Student: The target is a transposase from Actinomycetes, possibly just one domain of it, and the binder is a nanobody.

Target sequence: MDSVQLELPIAPLRHPGPLGARLSIQERFEAFHQLNPWILDQLEALTADCVDRGLKRVGIGMLFEVLRWQYGRATHGEPWKLNNDFRSRYVRTLLELHPEWSPLFETRGLRSA

Starting binder: DVQLVESGGGLVQPGGSLRLSCAYSGSTDSIIGIDWYRQAPGKERELVAGILIFLGNYADSTNYADSVKGRFTISRDSAKNTVYLQMNSLKPEDTAVYYCNAGTYRDDEPDDYWGQGTQVTVSS

The two are predicted to dock like this:
Amino acid sequence: MDSVQLELPIAPLRHPGPLGARLSIQERFEAFHQLNPWILDQLEALTADCVDRGLKRVGIGMLFEVLRWQYGRATHGEPWKLNNDFRSRYVRTLLELHPEWSPLFETRGLRSA
Amino acid sequence: DVQLVESGGGLVQPGGSLRLSCAYSGSTDSIIGIDWYRQAPGKERELVAGILIFLGNYADSTNYADSVKGRFTISRDSAKNTVYLQMNSLKPEDTAVYYCNAGTYRDDEPDDYWGQGTQVTVSS
Repeated sequence: MDSVQLELPIAPLRHPGPLGARLSIQERFEAFHQLNPWILDQLEALTADCVDRGLKRVGIGMLFEVLRWQYGRATHGEPWKLNNDFRSRYVRTLLELHPEWSPLFETRGLRSA
Repeated sequence: DVQLVESGGGLVQPGGSLRLSCAYSGSTDSIIGIDWYRQAPGKERELVAGILIFLGNYADSTNYADSVKGRFTISRDSAKNTVYLQMNSLKPEDTAVYYCNAGTYRDDEPDDYWGQGTQVTVSS
């Protein structure tokens, strides 16, 4: 039985063209996500694996570094340029899909401010 | 900090085998993955094989350069904090200094750590 690959495969990042300085972070994130839908799928899979392994906490930065490592191998060294401001948007989206994962992403520094 | 110590290099005839070891220590919970690189004299350092340490999951947990696929196998023994590179069917073009590298992430900062390297020479 071959291994099952159910999520979108890793692909070279596509960047939206100039969006103008007036767009919010959320609007820029949505444009980026439309071009790179595989990122959310991969983050969801990585997060699910963390849960299956019994991890009680994980930082989104750690998940992105794992994904960056995988990206470099899968794309044979294509540039990894991802706006760090998008990380919290990915966390929100993951928690909309999986509200039960909220404790996984909580840290002492996760103040509602 | 992460420390890496390579061992297992040596002189071997074409068609022979060697097993390289990369022992890692220190802040090992920060390690994302361990890679083997090699560099022959006058050539650029090239990735040979890599293994994911933090999460081995849906994606490939190992990867190989095309030139070594089917001949080299990367593996790990987590109890010994060691990554191995089993090198079979060695060819003269595999002659190089082999380095292990740990990609790490801690306190929102990615980093790389390198070993000092081990010489592999494939010659009659």

Where is the site?

Tutor: It is mostly helical, around the target's A45 to R53 and G61 to R73. Numbering runs sequentially along each chain, not by an antibody scheme. Every structure and binding outcome here is computed, and none is measured. Each trial edits the binder's best sequence so far, called the parent sequence.

Student: Would L55F change binding?

Tutor: Yes, it is predicted to be weaker. This CDR2 leucine packs against the target's L46, D49 and C50. With phenylalanine, the binder has no reliable placement, perhaps because the ring is too bulky.

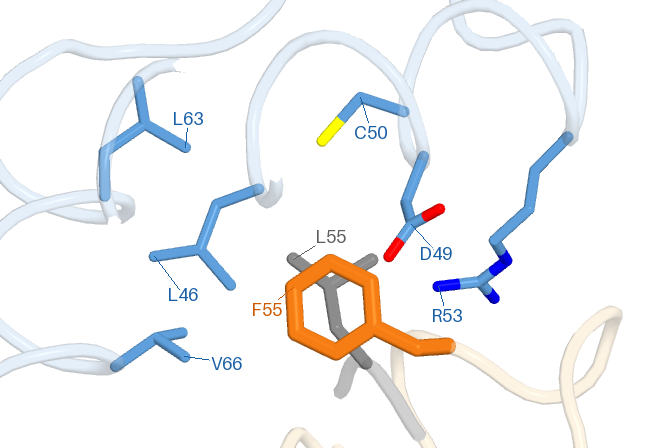
L55F near the target's L46, D49 and C50, with the old side chain gray, the new one orange and target residues blue. Throughout, dashed lines are the polar contacts of just the one model drawn; the text counts only contacts that most of the models share.

Student: How does I51L/L55I affect the favorability of binding?

Tutor: It goes down in the prediction. The binder's I51 in CDR2 only grazes the target's W69, while its L55 is well packed. Both edits keep size and hydrophobicity but move a branch, so shape may matter, though neither can be blamed alone.

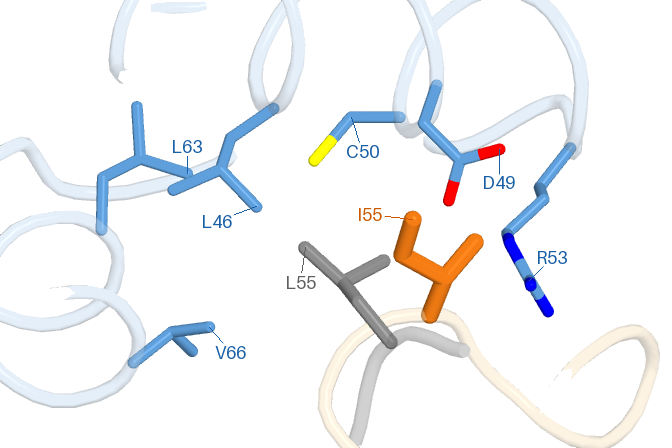
L55I laid onto the earlier pose, near the target's L46, D49 and C50.

Student: Is I32L expected to increase affinity?

Tutor: No, a decrease is expected. This CDR1 isoleucine rests on the target's M62, V66 and W69. Leucine leaves the docking uncertain, and its branch, farther from the backbone, may fit less well.

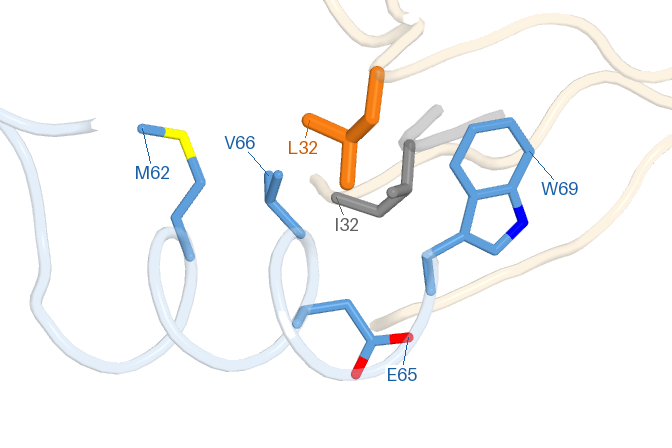
I32L near the target's M62, V66 and W69.

Student: Does Y105M improve on the parent sequence?

Tutor: No, predicted binding declines. This CDR3 tyrosine covers the target's G61, M62 and E65. Flexible methionine probably cannot replace its flat ring, and no clear binding mode emerges.

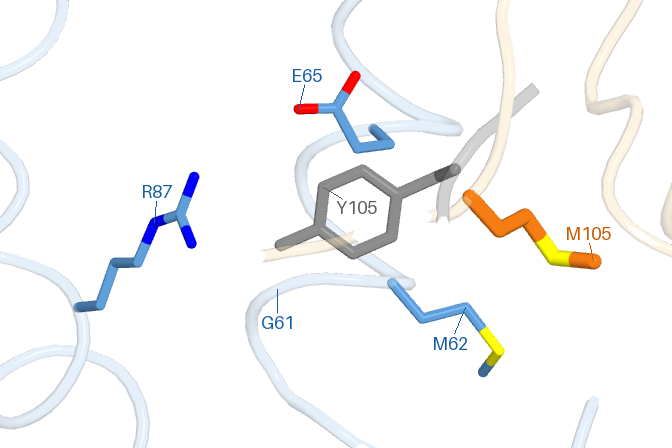
Y105M near the target's G61, M62 and E65.

Student: Would D35Q/L52T bind any differently?

Tutor: Yes, far more weakly in the model. The binder's D35 in CDR1 forms a salt bridge with the target's R73, and its L52 in CDR2 lies against the target's V66 and W69. The edits remove both a charge and hydrophobic surface, and either could contribute.

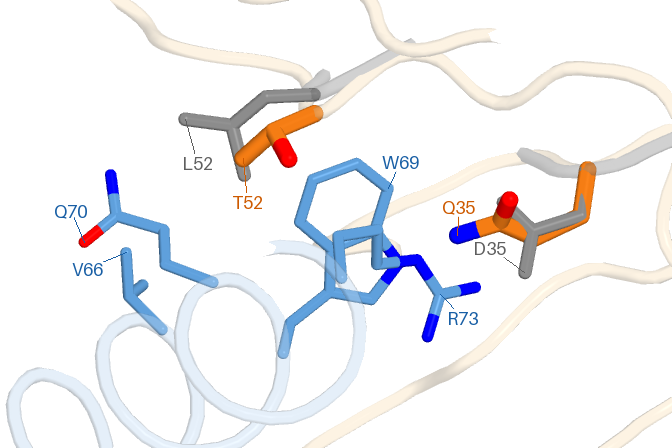
D35Q/L52T laid onto the earlier pose, near the target's V66, W69 and R73.

Student: What does N57I do to the favorability of binding?

Tutor: It is predicted to fall. This CDR2 asparagine sits against the target's D49. The variant's placement is uncertain, but a greasy side chain is plausibly a poorer neighbor for a carboxylate.

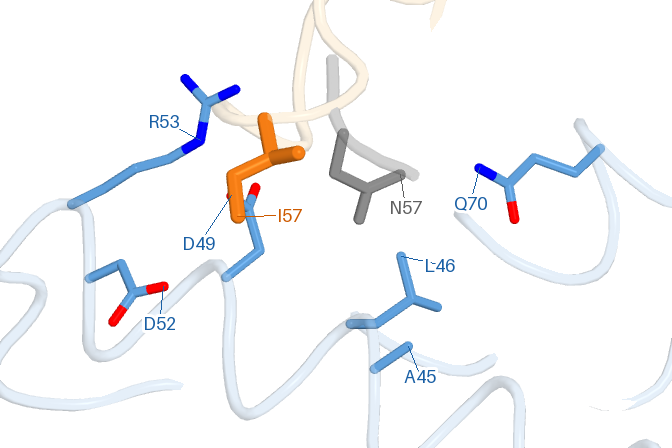
N57I laid onto the earlier pose, near the target's D49.

Student: Should D35G raise affinity?

Tutor: No, a drop is expected. Glycine has no side chain to pair with the target's R73. Both variants lacking this aspartate fare worse, which suggests the salt bridge is useful.

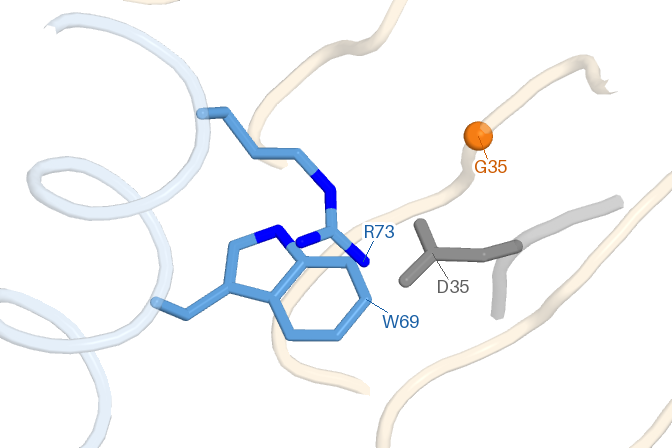
D35G near the target's W69 and R73.

Student: Is binding better with F54L?

Tutor: No, modelled binding declines. This CDR2 phenylalanine presses on the target's M62 and V66. Leucine gives no dependable docking, possibly because it offers those hydrophobic residues less surface.

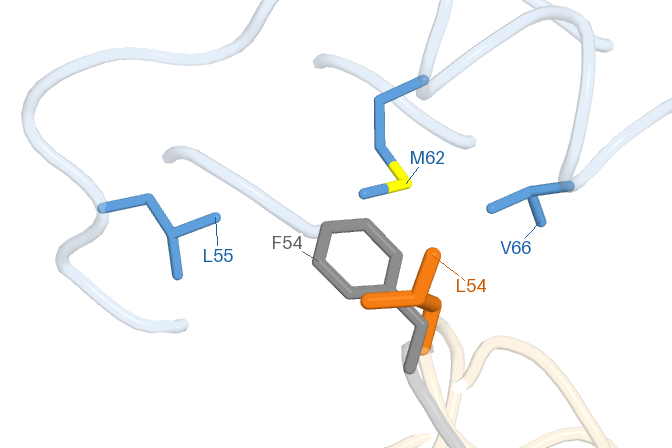
F54L laid onto the earlier pose, near the target's M62 and V66.

Student: Would P110M make a difference?

Tutor: Yes, binding is predicted to weaken. This CDR3 proline only brushes the target's E65 and R68, so contacts explain little. Its rigidity may help shape the loop.

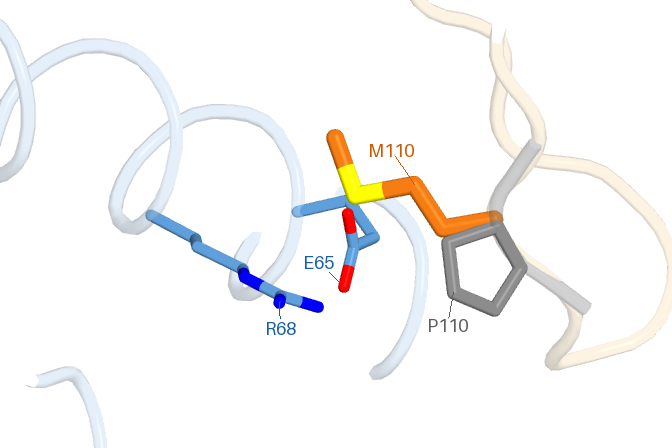
P110M laid onto the earlier pose, near the target's E65 and R68.

Student: How is the favorability of binding affected by L52R?

Tutor: It drops sharply in the prediction. A long, charged side chain replaces the leucine against the target's V66 and W69, and the binder finds no convincing position. Together with the threonine variant, this suggests the spot needs hydrophobic packing.

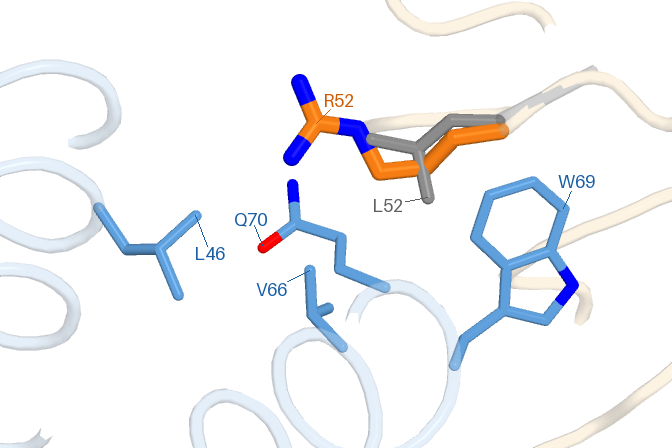
L52R laid onto the earlier pose, near the target's V66 and W69.

Student: Is higher affinity expected from L55T?

Tutor: No, lower affinity is expected. Threonine is shorter and more polar, and probably covers the target's L46 and C50 less well. Like the phenylalanine and isoleucine variants, it points to leucine's particular shape.

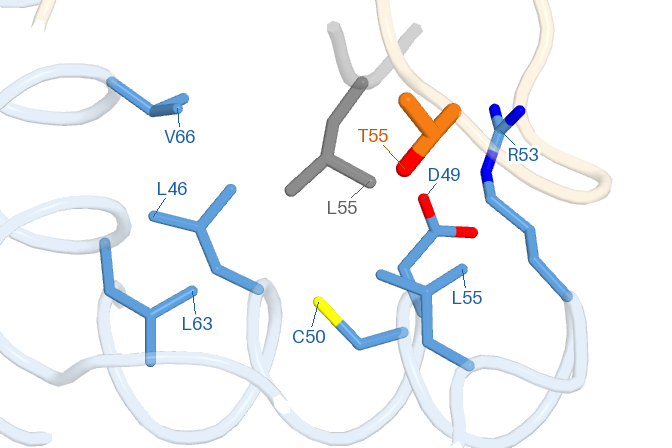
L55T laid onto the earlier pose, near the target's L46, D49 and C50.

Student: Does G56E/A59S improve binding?

Tutor: No, predicted binding declines. In CDR2, G56 just reaches the target's R53, and A59 has no consistent contact. Glutamate might seem to suit an arginine, but no trustworthy complex results. The loop may need glycine's flexibility, though the edits are not separated.

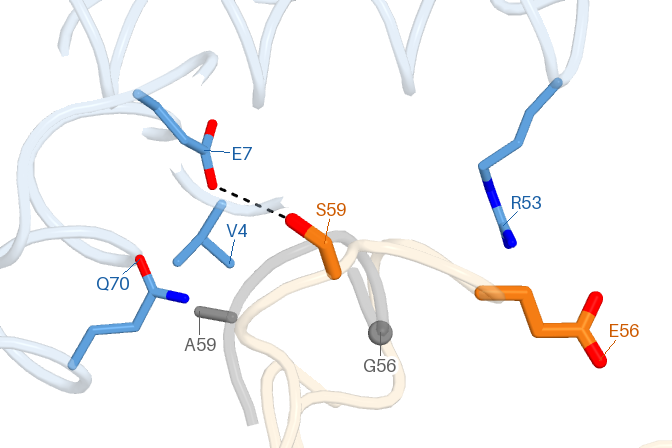
G56E/A59S near the target's E7 and R53.

Student: Would I32V bind differently from the parent sequence?

Tutor: Yes, it is predicted to bind more strongly, and becomes the parent sequence. Valine keeps the target's M62, V66 and W69 and adds E65, while the binder's Y58 gains the target's R53. Unlike leucine, valine retains isoleucine's branch near the backbone, and being smaller may let it settle closer.

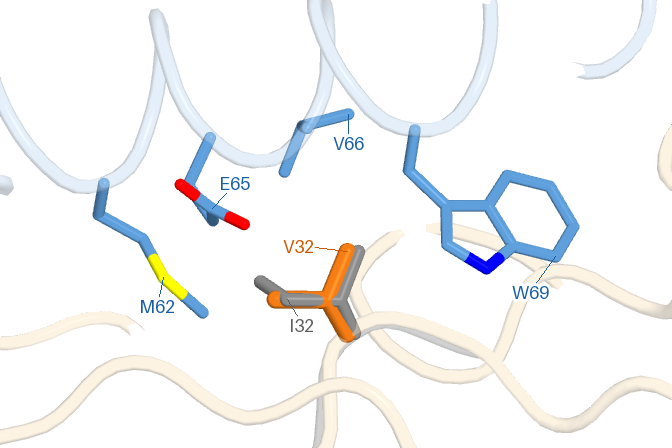
I32V near the target's M62, E65, V66 and W69.

Student: How does I34V affect the favorability of binding?

Tutor: It goes down steeply in the model. This CDR1 isoleucine has no persistent target contact, so the interface does not explain the loss. It may support the nanobody's own fold.

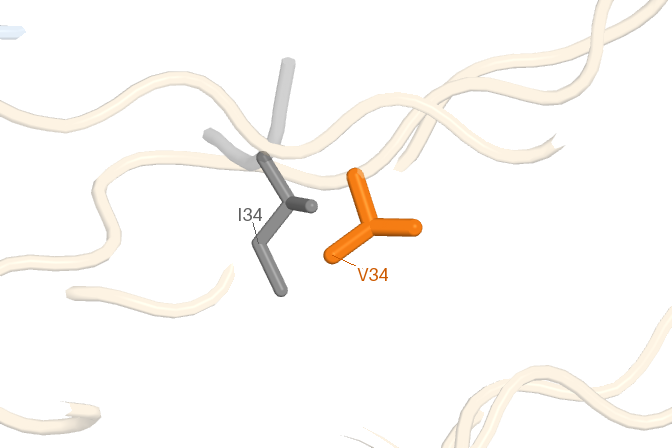
I34V, with no target residue close enough to be drawn.

Student: Is G33A expected to increase affinity?

Tutor: Yes, a large increase is expected, and the edit is carried forward. This CDR1 glycine hardly reaches the target's W69, whereas alanine packs against it, probably filling a small gap. The binder's F54 also gains the target's V58, although the binder's V32 leaves W69 and its Y58 leaves R53.

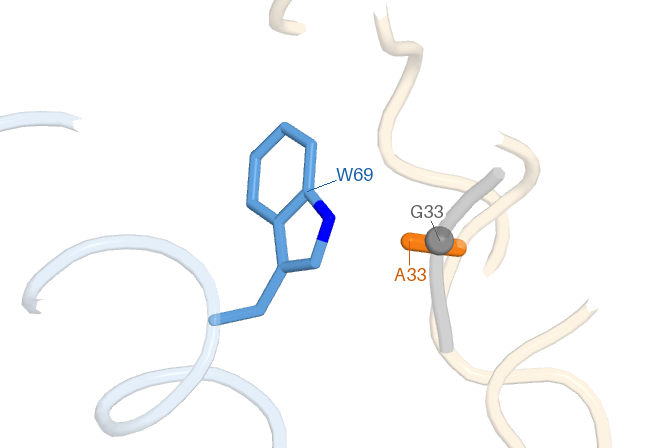
G33A beside the target's W69.

Student: Does S30T/Y105K improve on the parent sequence?

Tutor: No, predicted binding declines greatly. The binder's S30 in CDR1 only skims the target's M62. Its Y105 covers the target's G61, M62 and E65, and by now hydrogen-bonds to R87. Lysine loses the ring and brings a positive charge near that arginine, a plausible cause, though S30T may contribute.

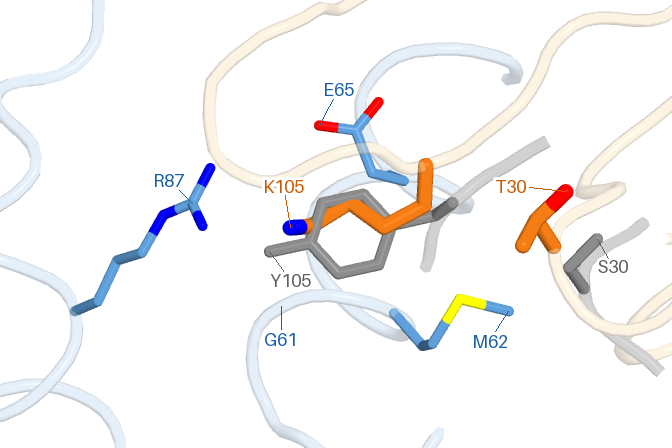
S30T/Y105K near the target's G61, M62, E65 and R87.

Student: Would Y58R/G103L change binding?

Tutor: Yes, it is predicted to be stronger, and both edits enter the parent sequence. Neither old residue holds a steady contact. In CDR2, R58 now forms salt bridges with the target's E7 and D49, and in CDR3, L103 packs on the target's W69. The binder's L55 also gains the target's R53. Both new side chains suit their partners, so the credit cannot be divided.

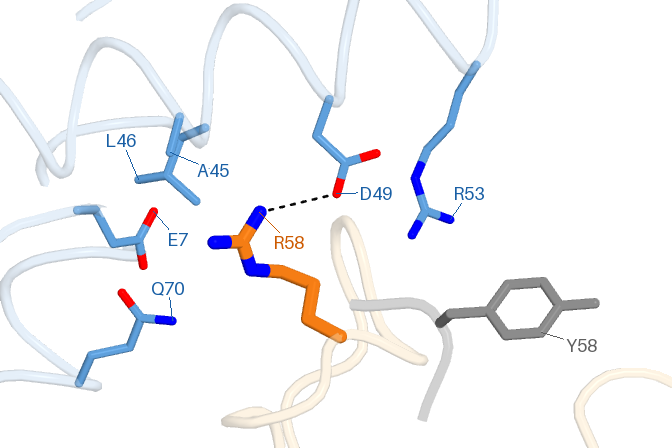
Y58R, with the old binder laid onto the new pose, near the target's E7 and D49.

Student: What happens to the favorability of binding with F54M/R58E?

Tutor: It is predicted to fall a long way. The binder's F54 now spans the target's C50, L55, V58, M62 and V66, and methionine keeps only M62. Glutamate loses the salt bridges to the target's E7 and D49, which probably repel it. The binder's V32 and L55 also lose contacts, and its R76 nears the target's like-charged R53. New contacts, including a backbone hydrogen bond from the binder's G56 to the target's D49, apparently do not compensate.

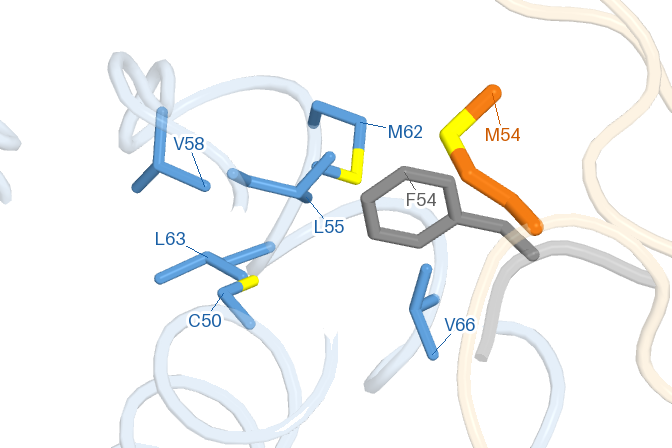
F54M near the target's C50, L55, V58, M62 and V66.

Student: Is F54L expected to raise affinity in this parent sequence?

Tutor: No, a large decrease is expected. Leucine also keeps only the target's M62, and the binder's V32 loses the target's M62 and E65. With the edit made alone, this suggests the ring both fills the hydrophobic patch and helps seat CDR1.

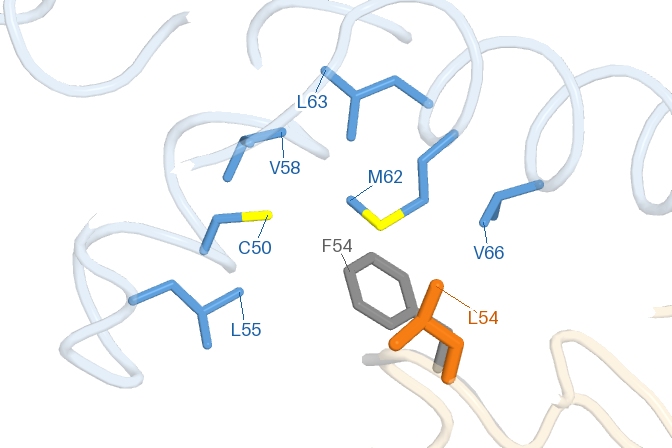
F54L near the target's C50, L55, V58, M62 and V66.

Student: Which design is best overall?

Tutor: The one carrying I32V/G33A/Y58R/G103L. It is predicted to bind far better than the start, with a confidently modelled interface.

Final binder: DVQLVESGGGLVQPGGSLRLSCAYSGSTDSIVAIDWYRQAPGKERELVAGILIFLGNRADSTNYADSVKGRFTISRDSAKNTVYLQMNSLKPEDTAVYYCNALTYRDDEPDDYWGQGTQVTVSS

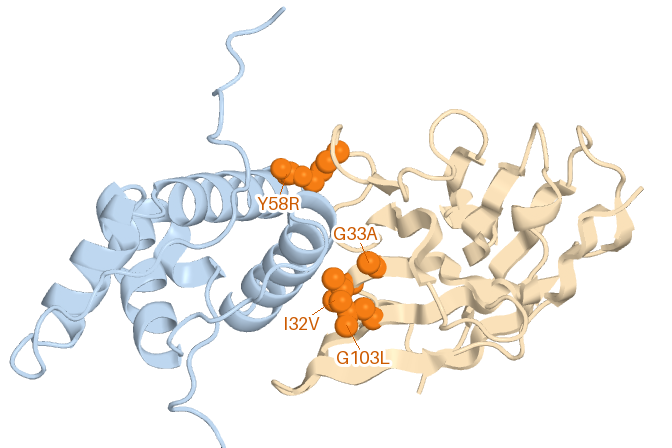
The final complex, with the target pale blue, the binder pale orange and the side chains that differ from the start as orange spheres.

Student: What does this target want from a binder?

Tutor: The predictions favor closely fitted hydrophobic side chains over its M62, V66 and W69. On the binder, that means phenylalanine at 54, leucine at 52, valine at 32 and alanine at 33. They also favor leucine at 55 against the target's L46 and C50, and tyrosine at 105 over its G61, M62 and E65.

Around that core, they favor complementary charges: aspartate at binder position 35 for the target's R73, and arginine at 58 for its E7 and D49. That arginine's gain is seen only together with leucine at 103, which adds packing on the target's W69.

They disfavor losing the rings at binder positions 54 and 105, putting polar or charged residues at 52, and reshaping 55. An acid at 58 also looks unsuitable, though it appears only in a paired edit. The binder's N57 is best kept, as are I34 and P110, even though those two have little or no contact with the target.